# Mutating a helical minibinder against a Planococcus peroxiredoxin

An alanine near the end of a helix lay at the center of the site on the target, a peroxiredoxin family protein from Planococcus. Its methyl group and nearby methionines offered nonpolar surface, bordered by acidic side chains.

Target sequence: MGKWSGGNKTVEQTKSTNIILFSGDYDKAMAAYIIANGAAAYDHKVTIFHTFWGLNALRKDNPPAVKKGFLERQFARMMPRGADKMGLSNMNMGGMGPKMIKQVIGKHNAMTMPQLIEMAQEQDINLVACTMTMDLLGLQQEELLDDVTYAGVAAYLADAEDGNVNLFI

The starting minibinder, 81 residues long: MDEEVRAQIARLYDRSKDPRQRRAAEELLDSPELRAAYLAALERLRRRFGPSVTRRFARIARPRALLRLARRELRRLRRRQ

Co-folded model of the target and the binder:
Amino acid sequence: MGKWSGGNKTVEQTKSTNIILFSGDYDKAMAAYIIANGAAAYDHKVTIFHTFWGLNALRKDNPPAVKKGFLERQFARMMPRGADKMGLSNMNMGGMGPKMIKQVIGKHNAMTMPQLIEMAQEQDINLVACTMTMDLLGLQQEELLDDVTYAGVAAYLADAEDGNVNLFI
Amino acid sequence: MDEEVRAQIARLYDRSKDPRQRRAAEELLDSPELRAAYLAALERLRRRFGPSVTRRFARIARPRALLRLARRELRRLRRRQ
């Protein structure tokens, strides 16, 4: 069998990897970005849909002051500012765990979370921020990294319904 | 080195069964300009992320990913000209 008529050479579709990053934990975000960067090198179309606590990975290290209501200000104070400030899912030990894991990362010449995000940007990975959960947490676009796409769940589902690798982390 | 890059791409071509990957490898093999851009991109990655990370990327990347990186870098270099 083989090919469709009508001028197409091949019909093989580029495979896709679609990751929901829900967790705000450094180690889980690291896993998501390692998988995403590997998938992109493997020539997948890659999207990371950041929702809820995963949005913290996209926050600027020094976000500008934006006007917020009382509850949103409390969330902003409690949430880590940027990917490098996220805690660990296990062995956080009052903040010592993240310091220890960063030393291990350096010792093995592995990438930190900021570096993984930079590599994702270098590979044109689609970094998506969930608009509904941004509203719930009081996060505004000015507080997030450049080159972030803003979309709701419908955009994620459109990518994922024909996706080859769909993960929730 | 261009010789190392050509050898890498030729090996990827020989191992690939996907016509789109083979075509991307051919584009890189046929264009010294694209290979120079790819080398420039690898050097930029090496400076930002270190040699170990860059070698791992180069080892796993498929030809279309290499071509995409080269084209992105070529556009970057041309904007500075």
């Amino acid at each position: 069998m083989g090919k469709w008529s009508g001028g197409n050479k091949t019909v093989e579709q580029t495979k896709s990897t679609n990751i929901i990053l829900f967790s705000g934990d450094y180690d889980k975000a690291m896993a998501a970005y390692i998988i995403a960067n590997g998938a992109a090198a493997y020539d997948h179309k890659v999207t990371i849909f950041h929702t809820f606590w995963g949005l913290n990975a996209l926050r600027k290290d020094n976000p500008p002051a934006v006007k917020k209501g009382f509850l949103e200000r409390q969330f902003a104070r409690m949430m880590p500012r940027g990917a490098d400030k996220m805690g660990l899912s296990n062995m956080n030990m009052g903040g010592m765990g993240p310091k220890m894991i960063k030393q291990v990362i350096g010792k093995h010449n592995a990438m930190t979370m900021p570096q993984l995000i930079e590599m994702a940007q270098e590979q044109d990975i689609n970094l998506v921020a969930c608009t509904m959960t941004m509203d719930l947490l009081g996060l505004q676009q000015e507080e997030l990294l450049d080159d972030v796409t803003y979309a709701g769940v419908a955009a994620y589902l459109a990518d994922a319904e024909d996706g080859n690798v769909n993960l929730f982390i | 080195m261009d010789e190392e890059v050509r050898a890498q791409i030729a090996r990827l071509y020989d191992r690939s069964k996907d016509p789109r990957q083979r075509r991307a490898a051919e584009e890189l093999l046929d264009s010294p300009e694209l290979r120079a851009a790819y080398l420039a991109a690898l050097e930029r990655l090496r400076r930002r992320f270190g040699p170990s990370v860059t070698r791992r990327f180069a080892r796993i990347a498929r030809p279309r990913a290499l071509l995409r990186l080269a084209r992105r870098e070529l556009r970057r270099l041309r904007r500075r000209q």

All structures and outcomes here came from computation, and none from experiment.

Binder residues F57, I60 and A65 surrounded that alanine, target A41, while binder R62 made a backbone-to-backbone hydrogen bond with it. Binder L45, F49 and V53 covered the patch around target M111 and M119, and binder arginines paired with target D43, E118, E122 and D124. Each mutant was made from, and compared with, the template: the best design so far, initially the starting sequence.

## R20Y+R44I

Binder R20, in helix 2, hydrogen-bonded to target T14, and R44, in helix 3, formed a salt bridge with target E122. With tyrosine and isoleucine in their places, the mutant was far less likely to bind, by the model. No reliable pose emerged. Losing positive charge beside an acidic site may have hurt, but the mutations' effects could not be separated.

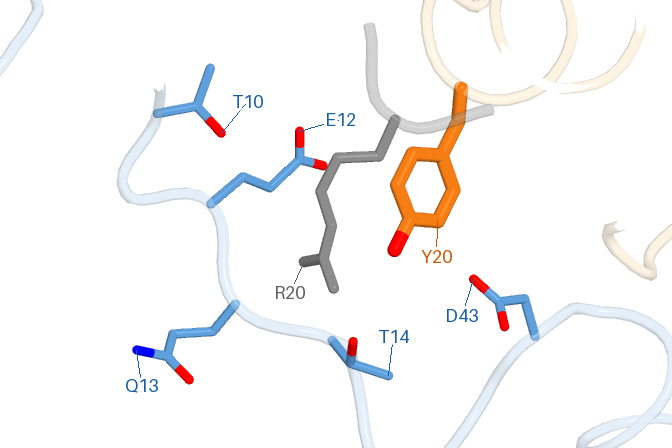
R20Y is overlaid on the earlier pose near target E12, T14 and D43, with the old side chain gray, the new one orange and target residues blue. Only one of the repeated predictions is pictured each time, with dashes for its possible hydrogen bonds; only those that persist from model to model count as bonds in the text.

## F57I+R64Q

These mutations replaced the helix 4 ring resting on target A41 and M119, and a helix 5 arginine paired with target D43. The model rated binding much less likely and could not place the binder with confidence. Reduced nonpolar coverage, the missing charge or both could have been responsible.

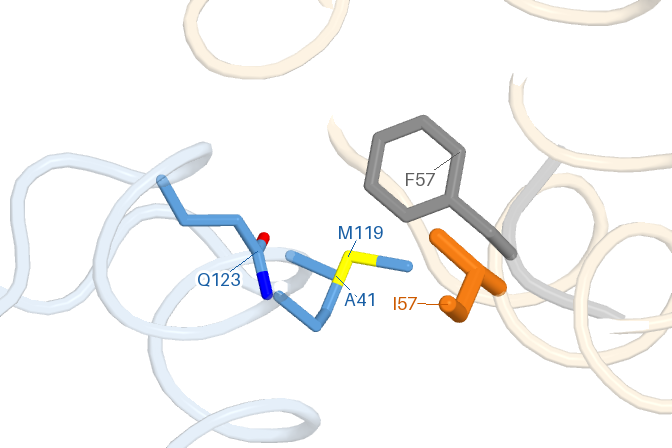
F57I is shown with target A41, M119 and Q123.

## A61K

Binder A61, in the loop between helices 4 and 5, only grazed target A41. Lysine there lowered the predicted likelihood of binding. The pose was uncertain, but a long, charged side chain plausibly fitted poorly so near the target helix.

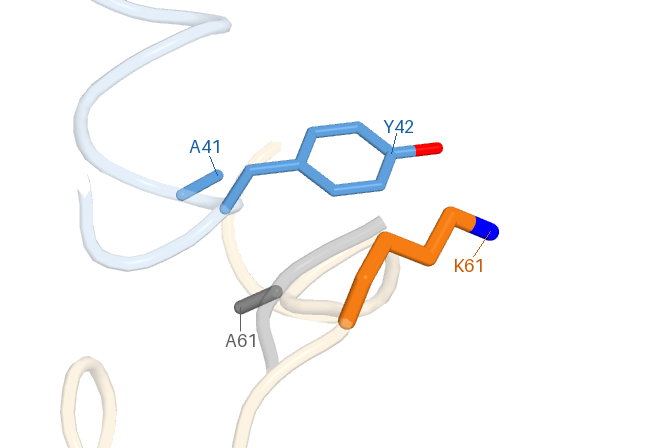
A61K appears beside target A41 and Y42.

## R20Y+Q21N

In helix 2, binder R20 and Q21 hydrogen-bonded to target T14 and D43, respectively. This double mutant was less likely to bind, by the model. Y20 lay against target E12 and bonded to its backbone, while N21 scarcely reached target D43. The new contacts apparently did not make up for the old ones, and asparagine may have been too short.

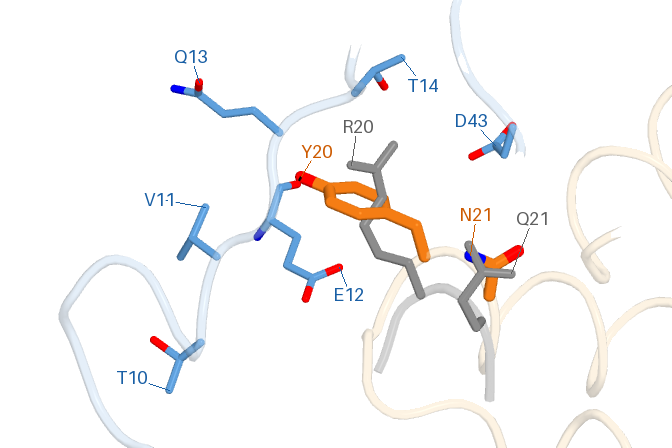
R20Y+Q21N is drawn with target E12, Q13, T14 and D43.

## L45A

Binder L45, in helix 3, rested on target M119. Trimming it to alanine left the modelled chance of binding about the same, and the template was kept. A45 made no lasting contact and binder F57 left target M119, but binder R48 and R72 gained salt bridges to target E122, perhaps offsetting the lost packing.

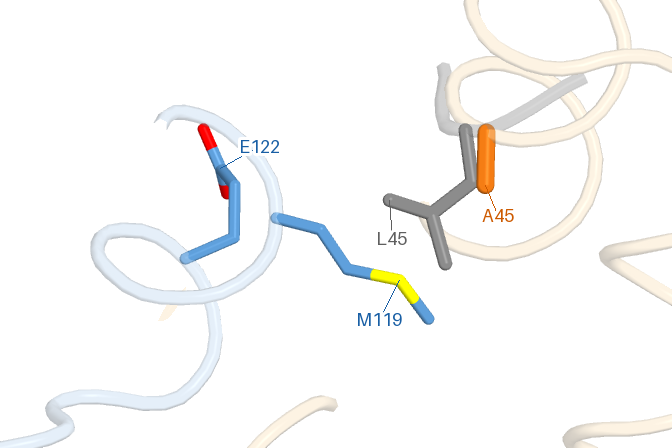
L45A is shown near target M119 and E122.

## D18N+R72H

Binder loop residue D18 lay near the like charge of target E12, and R72, in helix 5, formed a salt bridge with target D124. Changing both made binding less likely in the model. N18 brushed target E12, H72 touched target D124 without the bridge, and binder R62 lost its hydrogen bond to target Y42. Any relief of repulsion seemed too small to cover these losses.

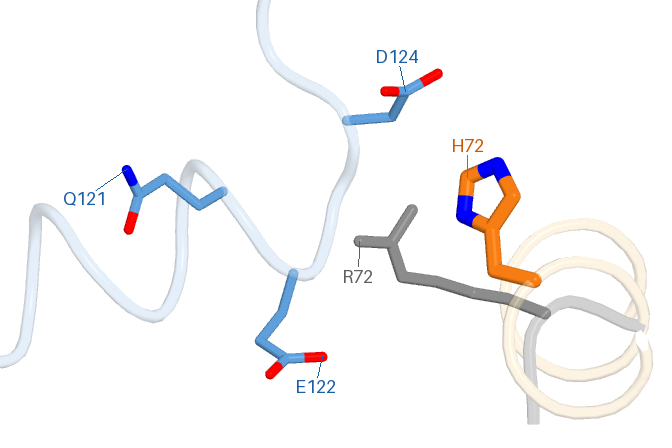
R72H appears with target Q121, E122 and D124.

## L45N+A61E

Polar residues replaced the binder leucine on target M119 and the loop alanine beside target A41. Predicted binding became far less likely, and no dependable pose was found. Since position 45 had tolerated alanine, suspicion fell on adding glutamate near an acidic surface, though asparagine against methionine could also have been costly.

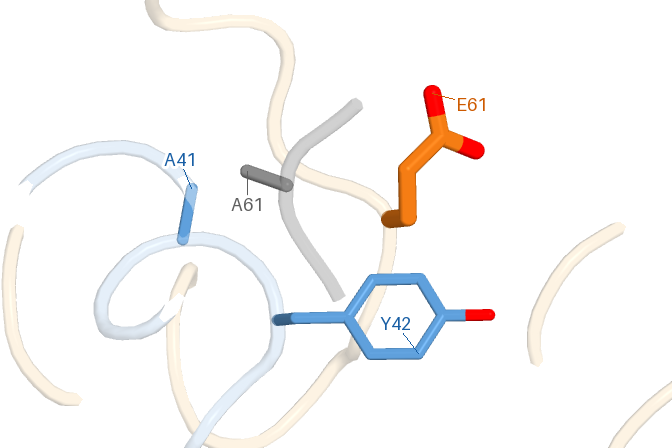
A61E is drawn beside target A41 and Y42.

## F49R+F57Y

Binder F49, in helix 3, nestled among target M111, Q115, E118 and M119, while F57 covered target A41 and M119. The model judged this mutant much less likely to bind and gave it no trustworthy placement. A charge and a hydroxyl probably suited the methionine patch poorly, though their shares were unknown.

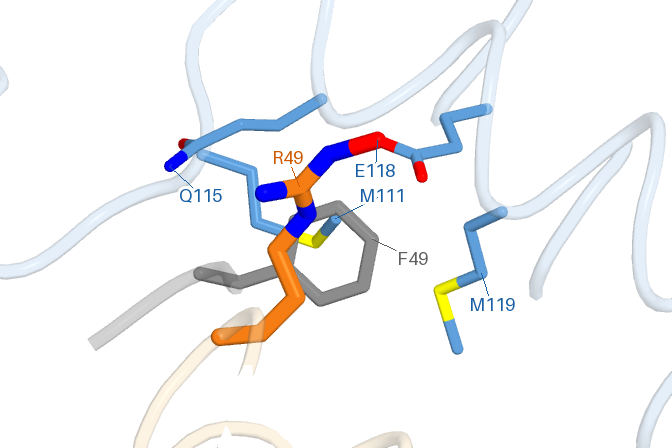
F49R is shown among target M111, Q115, E118 and M119.

## R72H

Here the binder arginine paired with target D124 was changed alone. Binding was less likely, according to the model. H72 only skimmed target E122 and D124, and binder R62 and R68 lost hydrogen bonds to target Y42 and A40, respectively. Histidine, shorter and mostly neutral, presumably lacked the reach and charge this position needed.

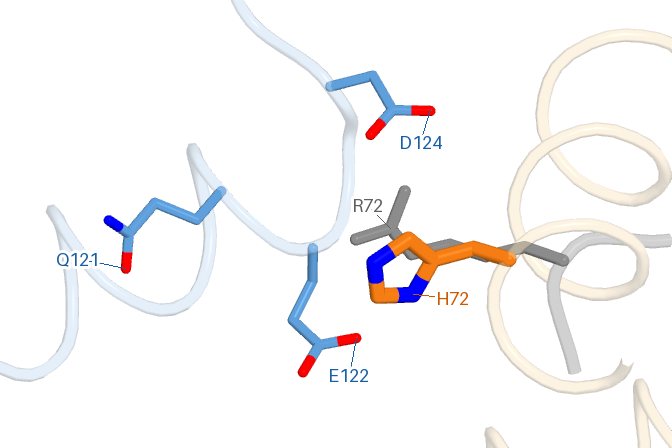
R72H is pictured near target Q121, E122 and D124.

## F49Q

Glutamine replaced the binder ring lying against target M111, Q115, E118 and M119. The computed likelihood of binding fell. Although the pose was unresolved, this single mutation suggested that a polar amide could not substitute for a broad nonpolar face.

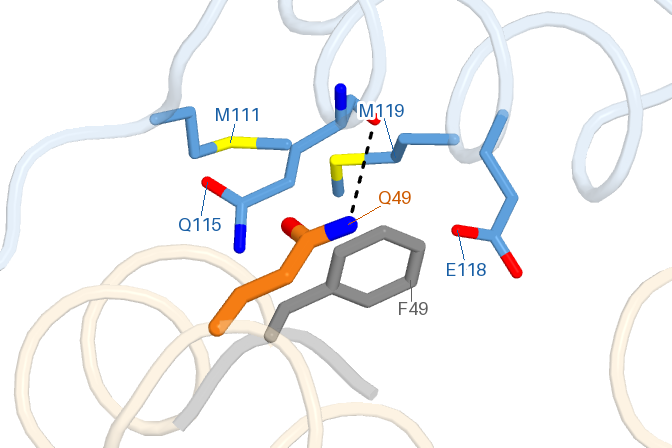
F49Q appears with target M111, Q115, E118 and M119.

## F49N+R68K

The same ring on the methionine patch became asparagine, and lysine replaced helix 5's R68, which had engaged target D43 and the backbone of target A40. By the model, the mutant was far less likely to bind. It had no convincing pose. Losing the ring probably contributed, and lysine, though still positive, offered less scope for hydrogen bonding.

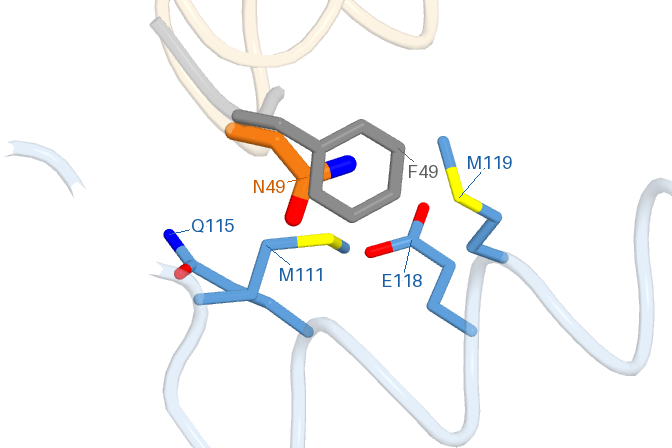
F49N is drawn among target M111, Q115, E118 and M119.

## R23L+A61K

Binder R23, in helix 2, had no stable target contact, and A61 lightly touched target A41. Mutating both left the design less likely to bind in the prediction. L23 stayed clear and K61 hardly met the target. Binder L45 gained contact with target E122, but target A41 lost its packing with binder F57 and I60 and its backbone bond to R62. Lysine may therefore have displaced the loop.

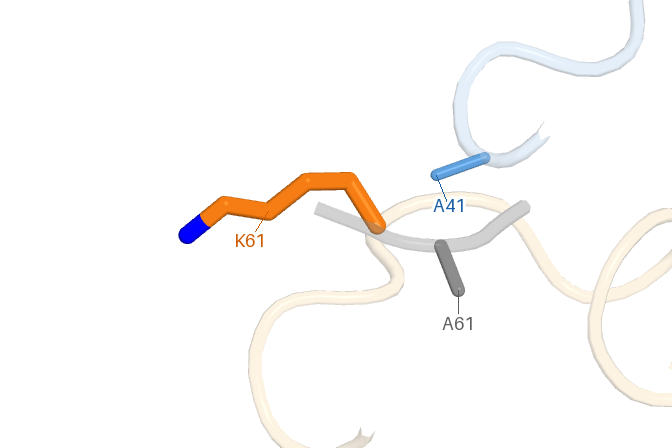
A61K is shown beside target A41.

## V5A+S31D

Neither binder V5, in helix 1, nor S31, in a loop, made steady contact with the target. This mutant was more likely to bind, by the model, and became the template. A5 and D31 also stayed off the interface, while binder R20 gained packing against target E12. The contacts did not clearly explain the gain.

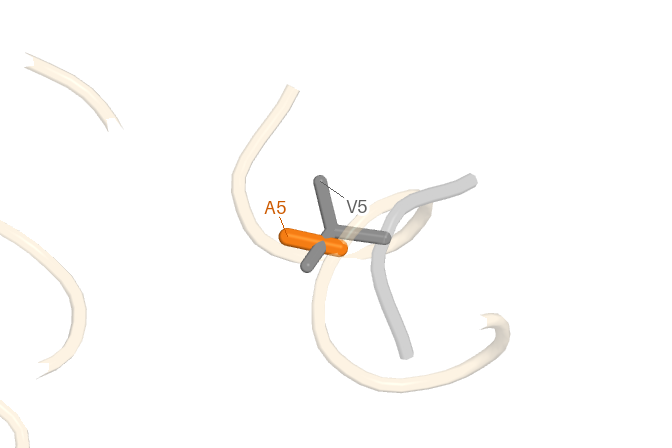
V5A is shown with no target residue close enough to draw.

## R44S+I60Y

In this template, binder R44 paired with target E122, and I60, in helix 4, only brushed target A41 and Y42. The model found the mutant more likely to bind, so both mutations were carried forward. Y60 lay across target G38, A41 and Y42 and hydrogen-bonded to the G38 backbone. S44 had no steady partner, but binder R48 took up a salt bridge to target E122 and a backbone hydrogen bond with target Q115. The ring plausibly filled unused space, although neither mutation was tested alone.

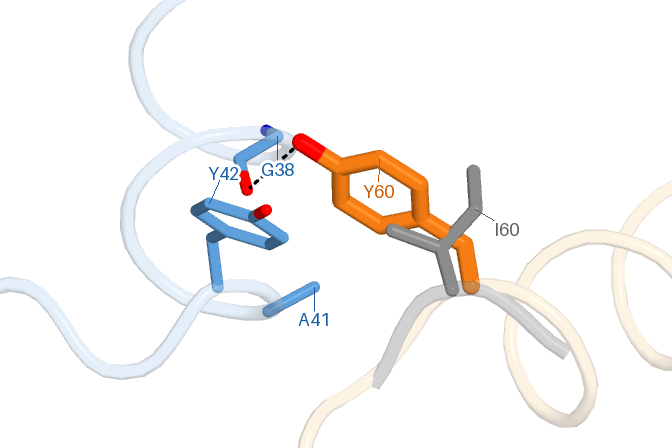
I60Y appears with target G38, A41 and Y42.

## L45F

Phenylalanine replaced the binder leucine resting on target M119. The predicted likelihood of binding rose, and this mutant became the template. F45 spanned target M119 and E122, binder R48 also settled against E122, and binder F57 exchanged target M119 for Q123. Leucine had been dispensable, so the benefit may have come from the ring's wider reach.

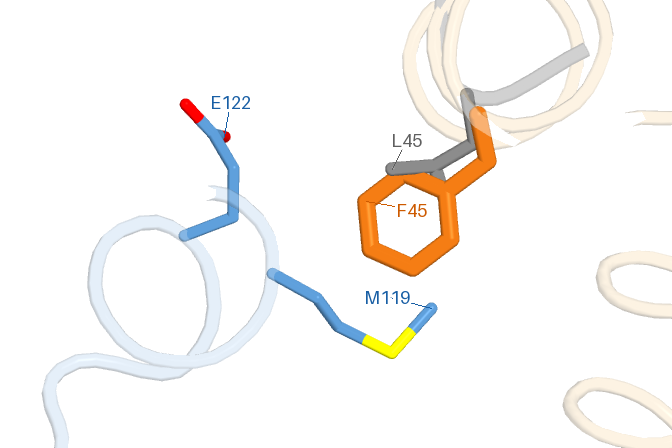
L45F is drawn beside target M119 and E122.

## F49K

Binder F49 still contacted target M111, Q115, E118 and M119. With lysine there, binding was far less likely in the model, and no credible pose remained. The nearby target E118 apparently could not compensate for trading an aromatic ring for a charge beside methionines.

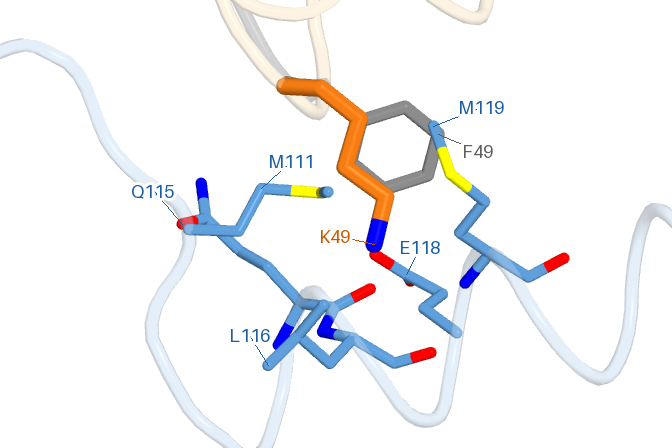
F49K is overlaid on the earlier pose among target M111, Q115, E118 and M119.

## F49I+F57M

Nonpolar side chains replaced binder F49, on the methionine patch, and F57, now on target A41 and Q123. The modelled chance of binding dropped sharply. I49 retained only target M111 and Q115, M57 lay on target M119 instead, and binder R48 stopped packing against target E122. Hydrophobicity alone seemed insufficient, with ring size or shape mattering at one or both positions.

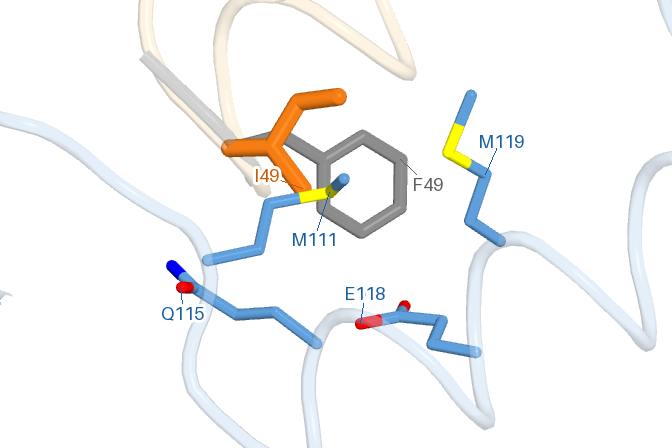
F49I is shown with target M111, Q115, E118 and M119.

## A61G

Binder A61 by now packed against target A41. Removing its methyl group made the mutant much less likely to bind, by the model. G61 barely reached A41, binder Y60 lost its packing on target G38 and A41, and binder F57 left target Q123, although binder V53 gained target M119. Glycine probably loosened the loop. Together with the lysine result, this suggested a space suited to alanine.

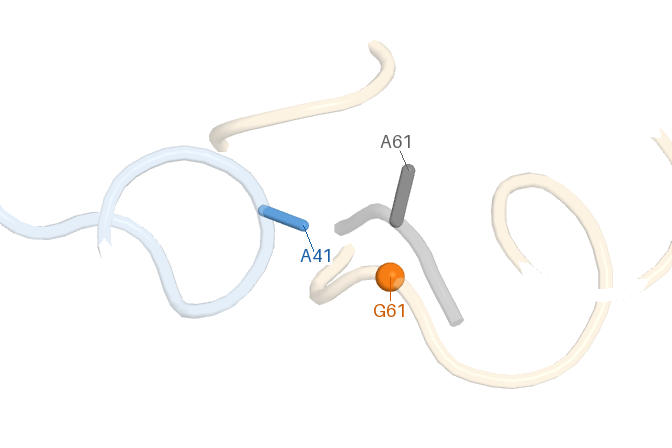
A61G appears beside target A41.

## V5A+S31D+R44S+L45F+I60Y

The best design overall was the template established by L45F. By the model, it was far more likely to bind than the starting minibinder, and its interface was predicted with confidence.

Final sequence: MDEEARAQIARLYDRSKDPRQRRAAEELLDDPELRAAYLAALESFRRRFGPSVTRRFARYARPRALLRLARRELRRLRRRQ

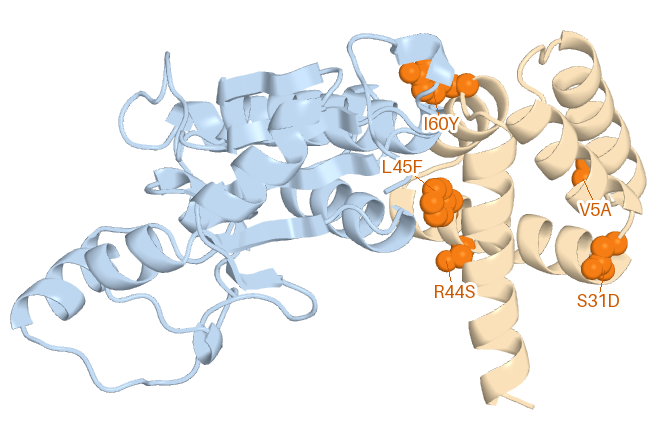
The final complex shows the target in pale blue and the binder in pale orange, with the side chains of V5A+S31D+R44S+L45F+I60Y as orange spheres.

## What the target wanted from a binder

The predictions favored an aromatic core: binder F49 on target M111 and M119, F45 across target M119 and E122, and F57 and Y60 around target A41. Single mutations supported F49 and F45, whereas positions 57 and 60 were changed only alongside others. In the adjoining loop, the model preferred alanine at binder position 61, beside the backbone bond from R62 to target A41.

Around this core, the predictions favored long, positive side chains: binder R64 and R68 at target D43, and R48, R72 and R76 along target E118, E122 and D124. Binder R20 and Q21 added hydrogen bonds at the edge, while R44 could be spared, at least alongside I60Y. The changes to avoid, by the model, were polar or charged residues at binder position 49, giving up the rings at 49 and 57 together, lysine or glycine at 61, and histidine at 72.